# Shaping a nanobody against a lysine-rich surface

A surface crowded with lysines poses a chemical puzzle. Their charged tips favor water or acidic partners, while their stems and the nonpolar residues between them offer places to pack. This nanobody faced such a surface on the ribonuclease P protein component of a Rickettsiales bacterium. All structures and outcomes here were computed, and none was measured.

Target: MMIGHFATLKKRQNFLDIRRNGFSINCNKLVFNIKKNCSESGILKYGITVSKKIGNAVKRNYIKRLIRAVILSNKKNLPIGYSIEIISKKNFKPQYKEFQNDFDFFKKKLVNRKWKVKT

Starting nanobody: QVQLQESGGGLVQAGGSLRLSCAASGSIFSILVMGWYRQAPGKEREQVAGILSEDFTLYADSVKGRFTISRDNDTVYLQMNSLKPEDTAVYYCAAKELADGSGDKVDVYWGQGTQVTVSS

Modelled complex:
């Protein structure tokens, strides 16, 4: 039984749409941008952004692999029907535990946030 | 687009229990968080509990250890044990989703409310 309702963001304009029109939660090592999907779907779409300023390709790919591992461990607790961009900050030693802590903070902000009501 | 139907309120003696239920219908696939709020006479509405998933819940300090929120797909429950007269309020189910194209805004859907009265 596949529970894979996950897809990756591919195009730069999709990343820019989430940044411009989405909601941003600033964490310790990561920034999460989240936006409701425009089309009907039970799909979570995600993208990982690691700037070239952070390091060489080996380091950037290592950061991406750690973030993917945290996404997979949180699969049941991430909101389907949304698109999420996860942006790595710079100037730190990447650690799985700190990325997991940031995901927990992100989820806590979603649950406990006082939200502006749509007018 | 989202309709919420509460049930389970009523009159109960202090120390007793009640179980509230709330069923969501309509365009429910983008609901992020469901939860319960309450409003006592003369007071502001306050969050009692919220749930993203079974493994991620939040409670007001005043109800921790006595109330349990749970969620089964599009239905949310609030088990209220060891009820006190201070818990008397109208309890509202709420569902939240991010608003289309509005950055940091959400759509909040409210139920009609169900009265919980705890007598001493």
């Amino acid at each position: 039984m596949m529970i894979g309702h996950f897809a990756t963001l591919k195009k730069r304009q999709n990343f820019l749409d989430i940044r411009r029109n989405g909601f941003s939660i600033n964490c310790n090592k990561l920034v999460f941008n989240i936006k409701k999907n425009c089309s009907e779907s039970g799909i979570l779409k995600y993208g990982i952004t690691v700037s070239k300023k952070i390091g060489n390709a080996v380091k950037r790919n290592y950061i991406k692999r750690l973030i993917r591992a945290v996404i997979l461990s949180n699969k049941k607790n991430l909101p389907i029907g949304y698109s999420i961009e996860i942006i790595s900050k710079k100037n730190f030693k990447p650690q799985y535990k700190e990325f997991q802590n940031d995901f927990d903070f992100f989820k806590k902000k979603l649950v406990n946030r006082k939200w502006k009501v749509k007018t | 687009q989202v309709q919420l139907q509460e049930s389970g309120g009523g009159l109960v003696q202090a120390g007793g229990s009640l179980r509230l239920s709330c069923a969501a219908s309509g365009s429910i696939f983008s609901i992020l968080v469901m939860g319960w709020y309450r409003q006592a006479p003369g007071k502001e509405r306050e969050q009692v509990a919220g749930i993203l998933s079974e493994d991620f819940t939040l409670y007001a300090d005043s109800v921790k250890g006595r109330f349990t929120i749970s969620r089964d797909n599009d239905t949310v429950y609030l088990q209220m044990n060891s009820l006190k007269p201070e818990d008397t309020a109208v309890y509202y189910c709420a569902a939240k989703e991010l608003a289309d194209g509005s950055g940091d805004k959400v759509d909040v859907y409210w139920g009609q409310g169900t009265q919980v009265t705890v007598s001493s």

Numbering runs sequentially along each chain, not by an antibody scheme. Every step mutated the nanobody that ranked best so far, the baseline.

## 1. L52I

Leu52, in CDR2, packed against target Lys107 and Val111. Isoleucine ranked worse and gave no reliable pose. Branching closer to the backbone may have fitted this helical surface poorly.

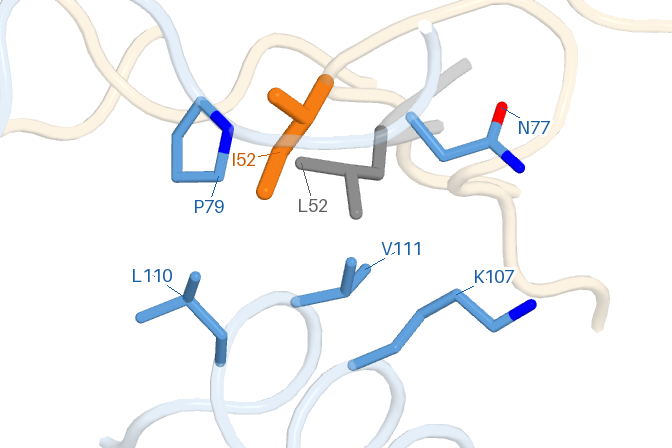
L52I near target Lys107, Leu110 and Val111, with the old side chain gray, the new one orange and the target blue. Only one of the repeated predictions is pictured each time, with dashes for its possible hydrogen bonds; some don't hold up in repeat predictions, and the text doesn't count them.

## 2. F29D/L58S/K105E

Phe29 in CDR1 rested on target Ser41, Leu58 in CDR2 on Val111, and Lys105 in CDR3 grazed Lys116. Predicted affinity increased greatly, and this became the baseline.

Asp29 hydrogen-bonded to Ser41, Ser58 only brushed Val111 and Asn112, and Glu105 packed against Lys118. Reversing a positive charge beside the target's lysines plausibly helped, though the three mutations came as a package.

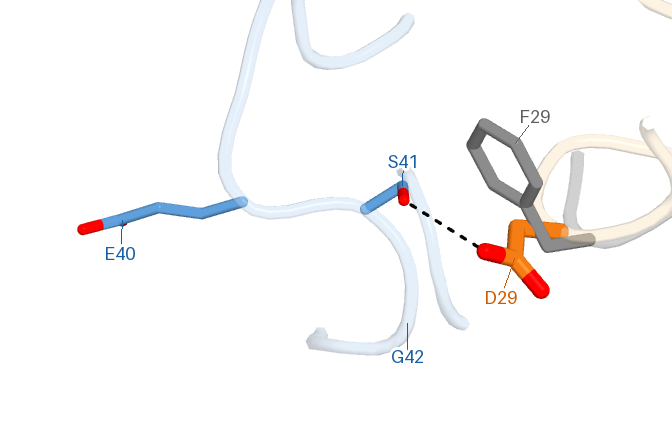
F29D beside target Glu40, Ser41 and Gly42.

## 3. D29N/L32V/D55E

Asp29 and Asp55 hydrogen-bonded to target Ser41 and Asn77, respectively, while Leu32 nestled among Pro79, Tyr82, Leu110 and Trp115. The variant was a far poorer predicted binder, with no dependable pose. Valine may have been too short for that nonpolar patch, but the other mutations could share the blame.

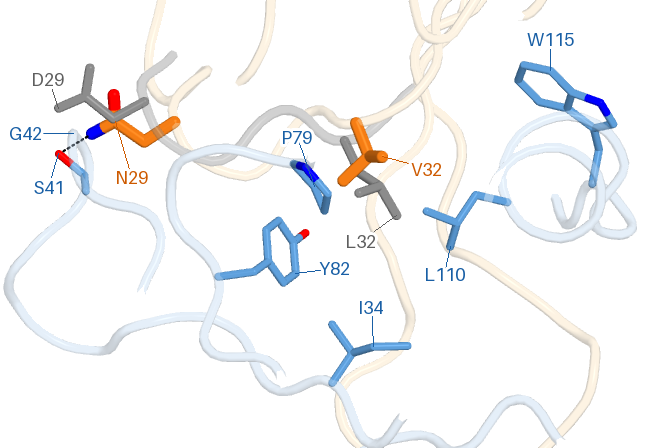
L32V and D29N with target Ser41, Pro79, Tyr82, Leu110 and Trp115.

## 4. L98G

Leu98, in CDR3, packed against target Ile34, Tyr82 and Trp115, and its backbone hydrogen-bonded to Tyr82. Glycine was predicted to be severely damaging, and no convincing complex emerged. It probably both removed a hydrophobic anchor and loosened the loop.

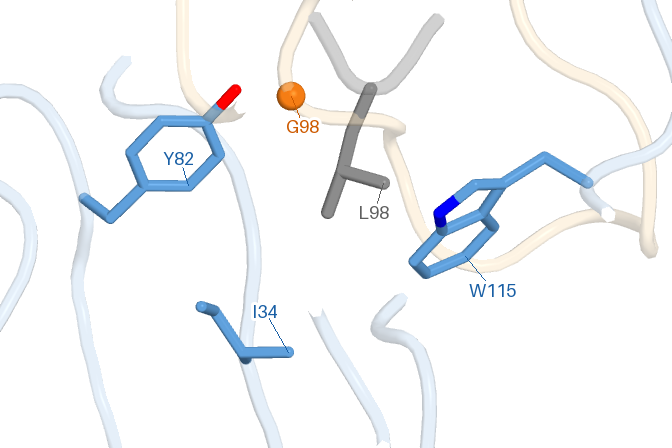
L98G laid onto the earlier pose, near target Ile34, Tyr82 and Trp115.

## 5. E54V

Glu54, in CDR2, only skimmed target Asn77. Valine was predicted to be tolerated, ranking about level, so the baseline stayed. Val54 touched target Met1, and nearby hydrogen bonds reshuffled. The glutamate's charge apparently contributed little at this edge.

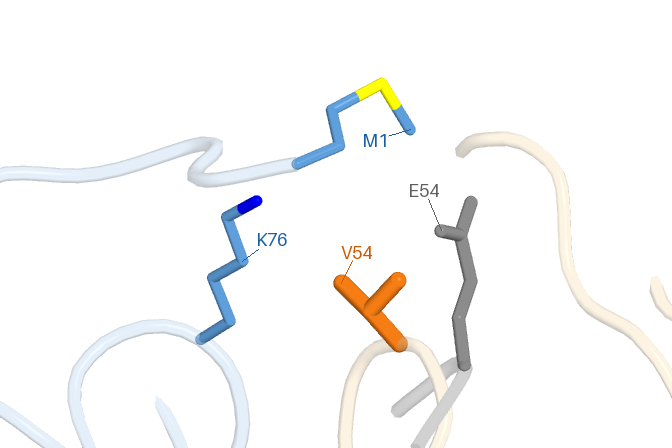
E54V near target Met1 and Lys76, with the old binder laid onto the new pose.

## 6. L52P

Leu52 now lay across target Lys107, Leu110 and Val111. Proline ranked far worse and left the pose uncertain. It has less reach and constrains the backbone, and together with step 1 this suggested that leucine's particular shape mattered.

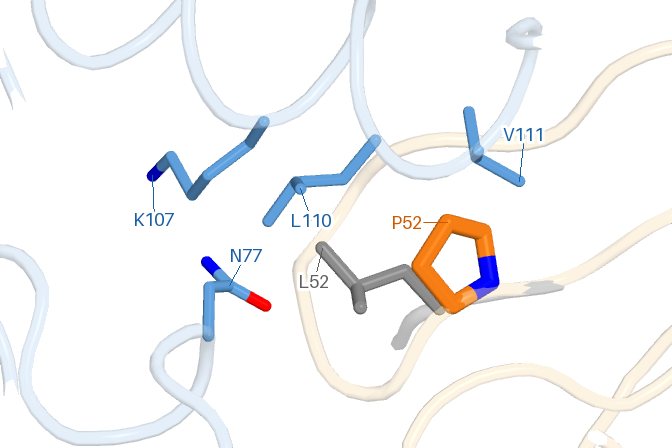
L52P laid onto the earlier pose, facing target Lys107, Leu110 and Val111.

## 7. S53L

Ser53, in CDR2, sat against target Asn77 and hydrogen-bonded to it. Leucine was expected to hurt badly, and the model found no trustworthy placement. A bulky side chain without a hydroxyl probably crowded this polar spot.

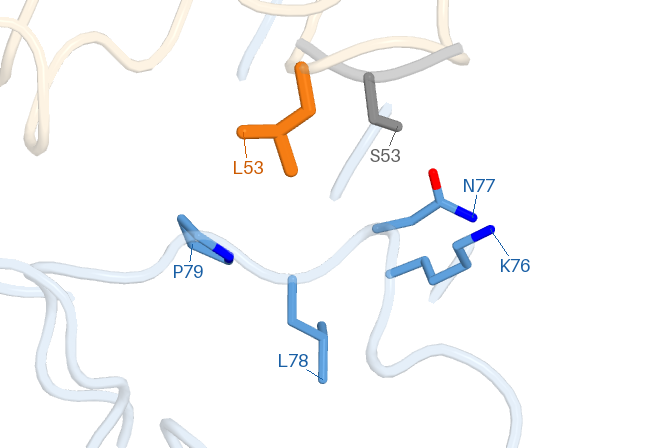
S53L beside target Lys76, Asn77, Leu78 and Pro79.

## 8. L32F/E54T/D100W

Leu32 occupied the target's nonpolar patch, Glu54 grazed Asn77, and Asp100 in CDR3 formed a salt bridge with Lys36. Predicted affinity decreased sharply.

Phe32 kept Pro79, Tyr82 and Leu110 but lost Trp115, as did the binder's Leu98. Thr54 made no lasting contact, and Trp100 traded the salt bridge for packing on Cys38. The disturbed patch or the missing charge could each have been costly.

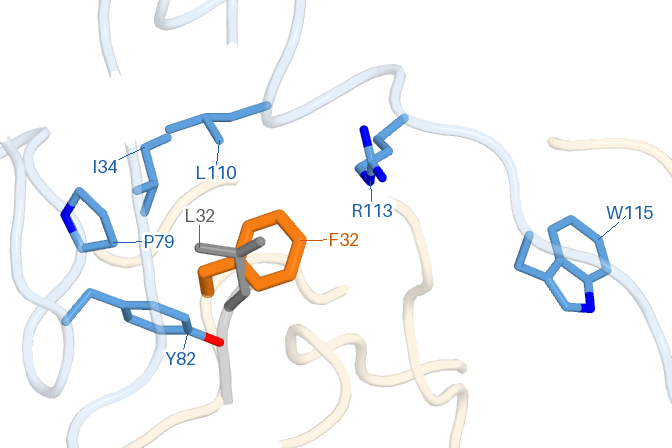
L32F among target Pro79, Tyr82, Leu110 and Trp115.

## 9. S30P

Ser30, in CDR1, touched target Lys36 and Tyr82, with a backbone hydrogen bond to the tyrosine. Proline ranked much worse and produced no credible pose. Its ring removes the backbone NH and restricts the loop, which may have broken that bond.

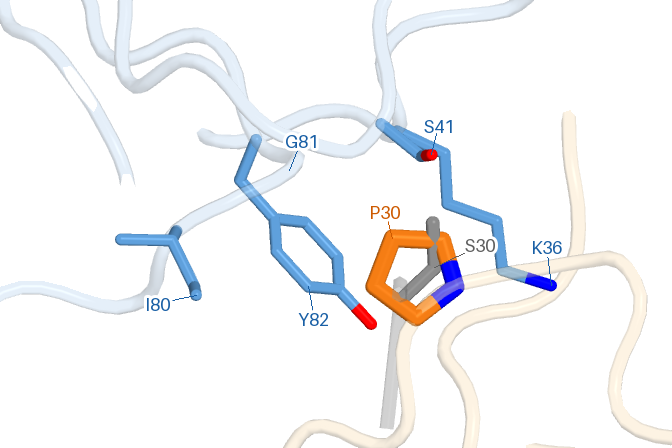
S30P near target Lys36, Gly81 and Tyr82.

## 10. D29F

Asp29 packed against target Ser41 and hydrogen-bonded to it. Restoring the original phenylalanine was predicted to be advantageous, making this the new baseline.

Phe29 lay against target Glu40, so removing a negative charge near that glutamate may have outweighed the lost hydrogen bond. The gain in step 2 therefore probably came from L58S, K105E or both.

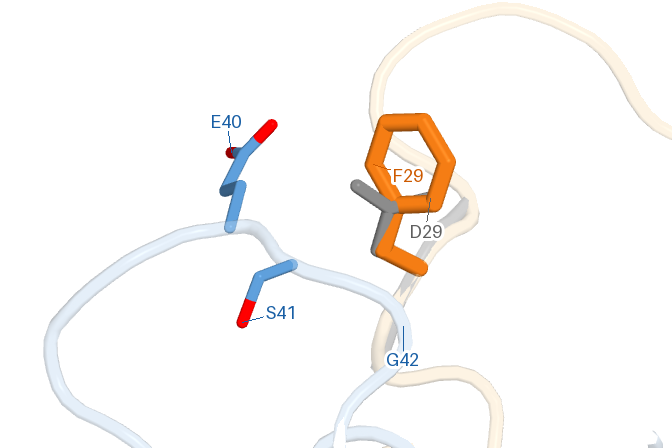
D29F beside target Glu40, Ser41 and Gly42.

## 11. V33I/S53G/F56V

Val33 in CDR1 touched target Val111, and Ser53 bonded to Asn77. Phe56 in CDR2 spread over target Asn77, Asp104, Lys107 and Lys108. The combination was a much poorer predicted binder.

The pose shifted: Ile33 moved to Leu110, Gly53 scarcely reached Lys76 and Asn77, and Val56 kept only Lys107 and Lys108. The binder's Ser30 and Leu32 both lost their hold on target Tyr82, a likely cost that could not be traced to one mutation.

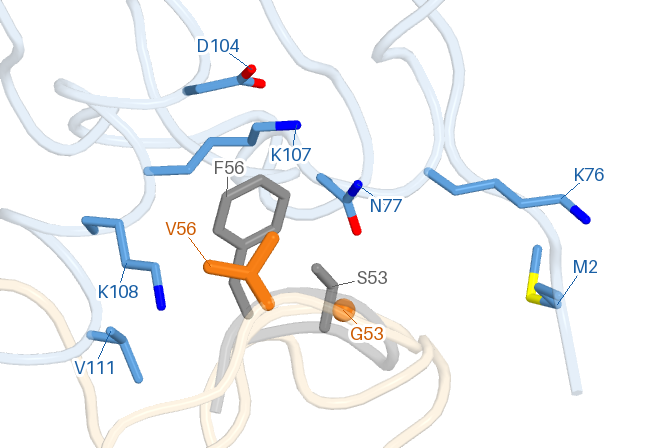
F56V and S53G with target Lys76, Asn77, Lys107 and Lys108.

## 12. F56T

Phe56 covered target Asn77, Asp104, Lys107 and Lys108. With threonine, predicted affinity increased, and the variant became the baseline.

Thr56 packed against Lys107, Lys108 and Val111. The binder's Ser53 lost its hydrogen bond to target Asn77, but its Asp55 gained packing there and a salt bridge to Lys107. The smaller, polar side chain may have made room for that charge pair.

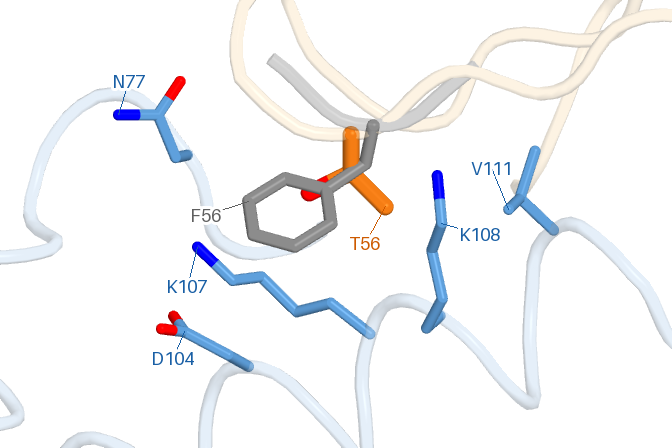
F56T near target Asn77, Lys107, Lys108 and Val111.

## 13. L32H

Leu32 still contacted target Pro79, Tyr82, Leu110 and Trp115. Histidine was expected to hurt greatly, and no well-defined pose remained. A flat, polar ring was probably a poor substitute for leucine in such hydrophobic surroundings.

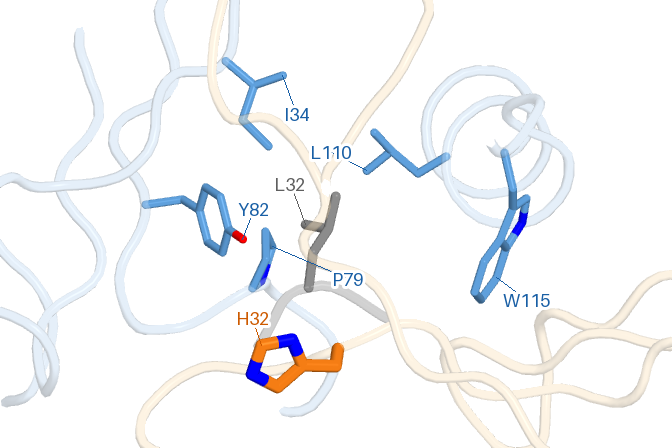
L32H among target Pro79, Tyr82, Leu110 and Trp115.

## 14. L32Y/L98M/D104T

Leu32 and Leu98 shared target Tyr82 and Trp115, while the binder's Asp104 packed on Phe23 and paired backbones with Lys116. The variant ranked worse.

Tyr32 and Met98 kept Tyr82, but neither held Trp115, and Met98 lacked the backbone bond to Lys36. Thr104 bonded through its backbone to Arg113 instead, and the binder's Val106 also lost its pairing with Lys116. A looser grip on the target's tail may explain the decline.

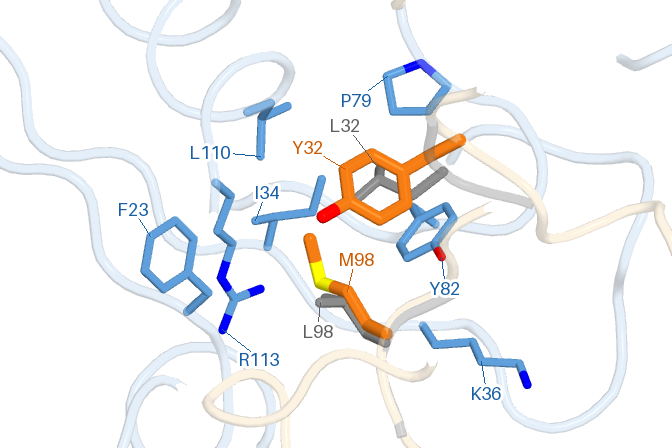
L98M and L32Y with target Ile34, Pro79, Tyr82 and Leu110.

## 15. D107G

Asp107, in CDR3, made only glancing contact with target Lys118. Glycine was predicted to be damaging. It had no steady partner, and the binder's Leu32 slipped off target Trp115. The contacts explained little, though lost charge attraction or a floppier loop might have contributed.

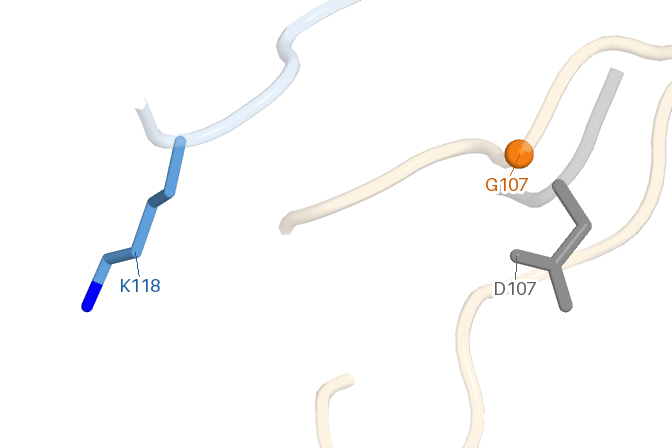
D107G beside target Lys118.

## 16. E54D/S102A/V106S

Glu54 brushed target Asn77, and Ser102 in CDR3 had no consistent partner. Val106 packed on Trp115 and paired its backbone with Lys116 and Lys118. Predicted affinity decreased steeply, and the pose became unreliable. V106S was the likeliest cause, since valine favors an extended backbone and offers nonpolar packing, but it was not tested alone.

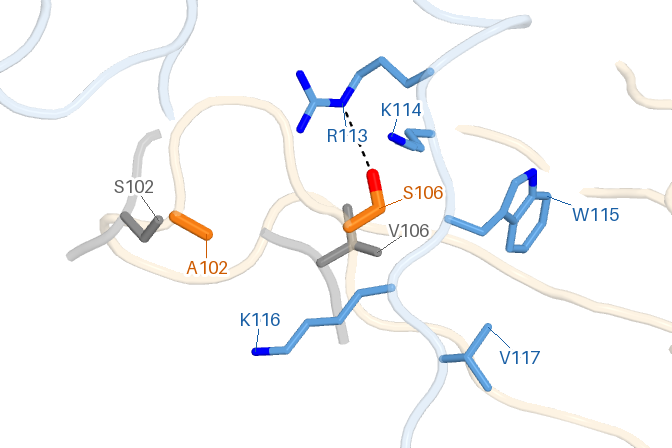
V106S and S102A near target Trp115, Lys116 and Val117.

## 17. S53T/D55Y/L98Y

Ser53 rested on target Asn77, Asp55 engaged Asn77 and Lys107, and Leu98 packed against Ile34, Tyr82 and Trp115. This variant ranked far worse, without a settled pose. All three side chains grew and Asp55's charge vanished, so crowding and a lost salt bridge were both plausible causes.

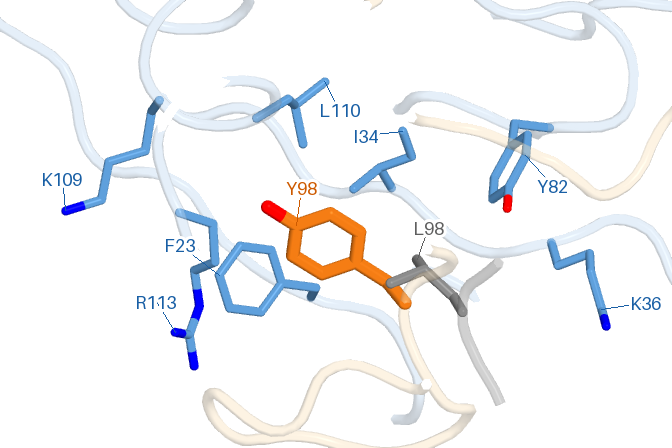
L98Y near target Phe23, Ile34, Lys36 and Tyr82.

## 18. D100E

By now, Asp100 only grazed target Lys36 and Lys118. Glutamate was predicted to be neutral, and the baseline was kept. Glu100 made the same faint contacts, suggesting that the acid's length mattered little here.

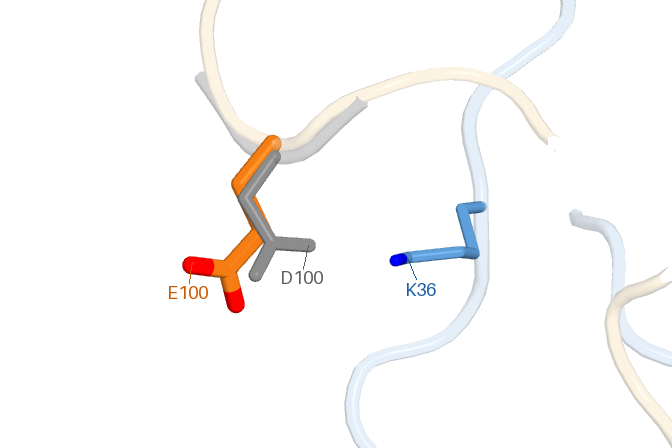
D100E near target Lys36.

## 19. I31L

Ile31, in CDR1, lightly touched target Tyr82. Leucine left predicted affinity essentially unchanged and was not carried forward. Leu31 had no stable contact, and other contacts shifted without net effect, consistent with a peripheral position.

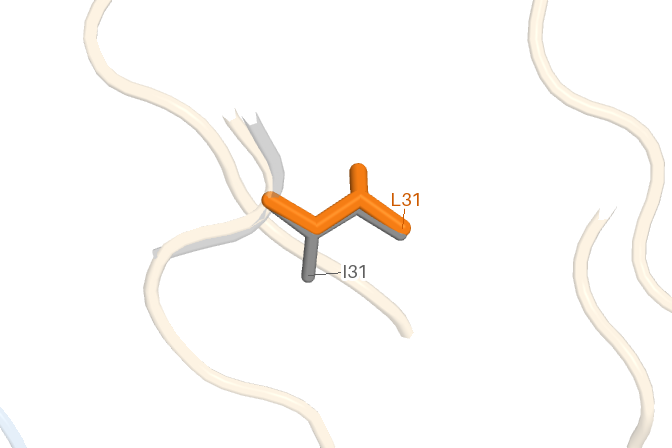
Close-up of I31L, with no target residue near enough to draw.

## What this target wants

The best design came from step 12. It differed from the start by F56T/L58S/K105E and was a far better predicted binder, with a confidently modelled interface.

Final nanobody: QVQLQESGGGLVQAGGSLRLSCAASGSIFSILVMGWYRQAPGKEREQVAGILSEDTTSYADSVKGRFTISRDNDTVYLQMNSLKPEDTAVYYCAAKELADGSGDEVDVYWGQGTQVTVSS

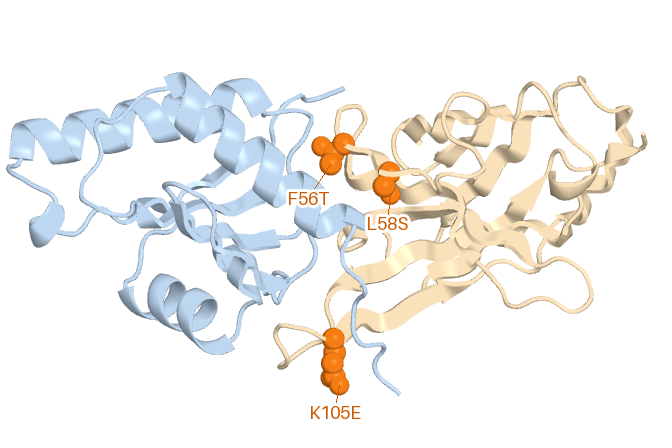
The final complex, with the target pale blue, the binder pale orange and side chains that differ from the start as orange spheres.

The predictions favored leucines at binder positions 32, 52 and 98. Leu32 and Leu98 covered the nonpolar surface around target Tyr82 and Trp115, while Leu52 met Lys107, Leu110 and Val111. Every variant replacing one of them ranked worse, although several carried other mutations too.

Around that core, they favored phenylalanine over aspartate at binder position 29, and small polar side chains at 30, 53 and 56. Binder Asp55 and Glu97 paired with target Lys107 and Lys36, and CDR3 ran along the target's tail through backbone bonds from Asp104 and Val106. Ser58 and Glu105 were supported only jointly, while positions 31, 54 and 100 tolerated the single mutations tried.

The predictions argued against proline at binder positions 30 and 52, glycine at 98 and 107, bulk at 53 and a polar ring at 32. Overall, they favored closely fitting leucines in the center, with small polar and acidic residues facing the surrounding lysines.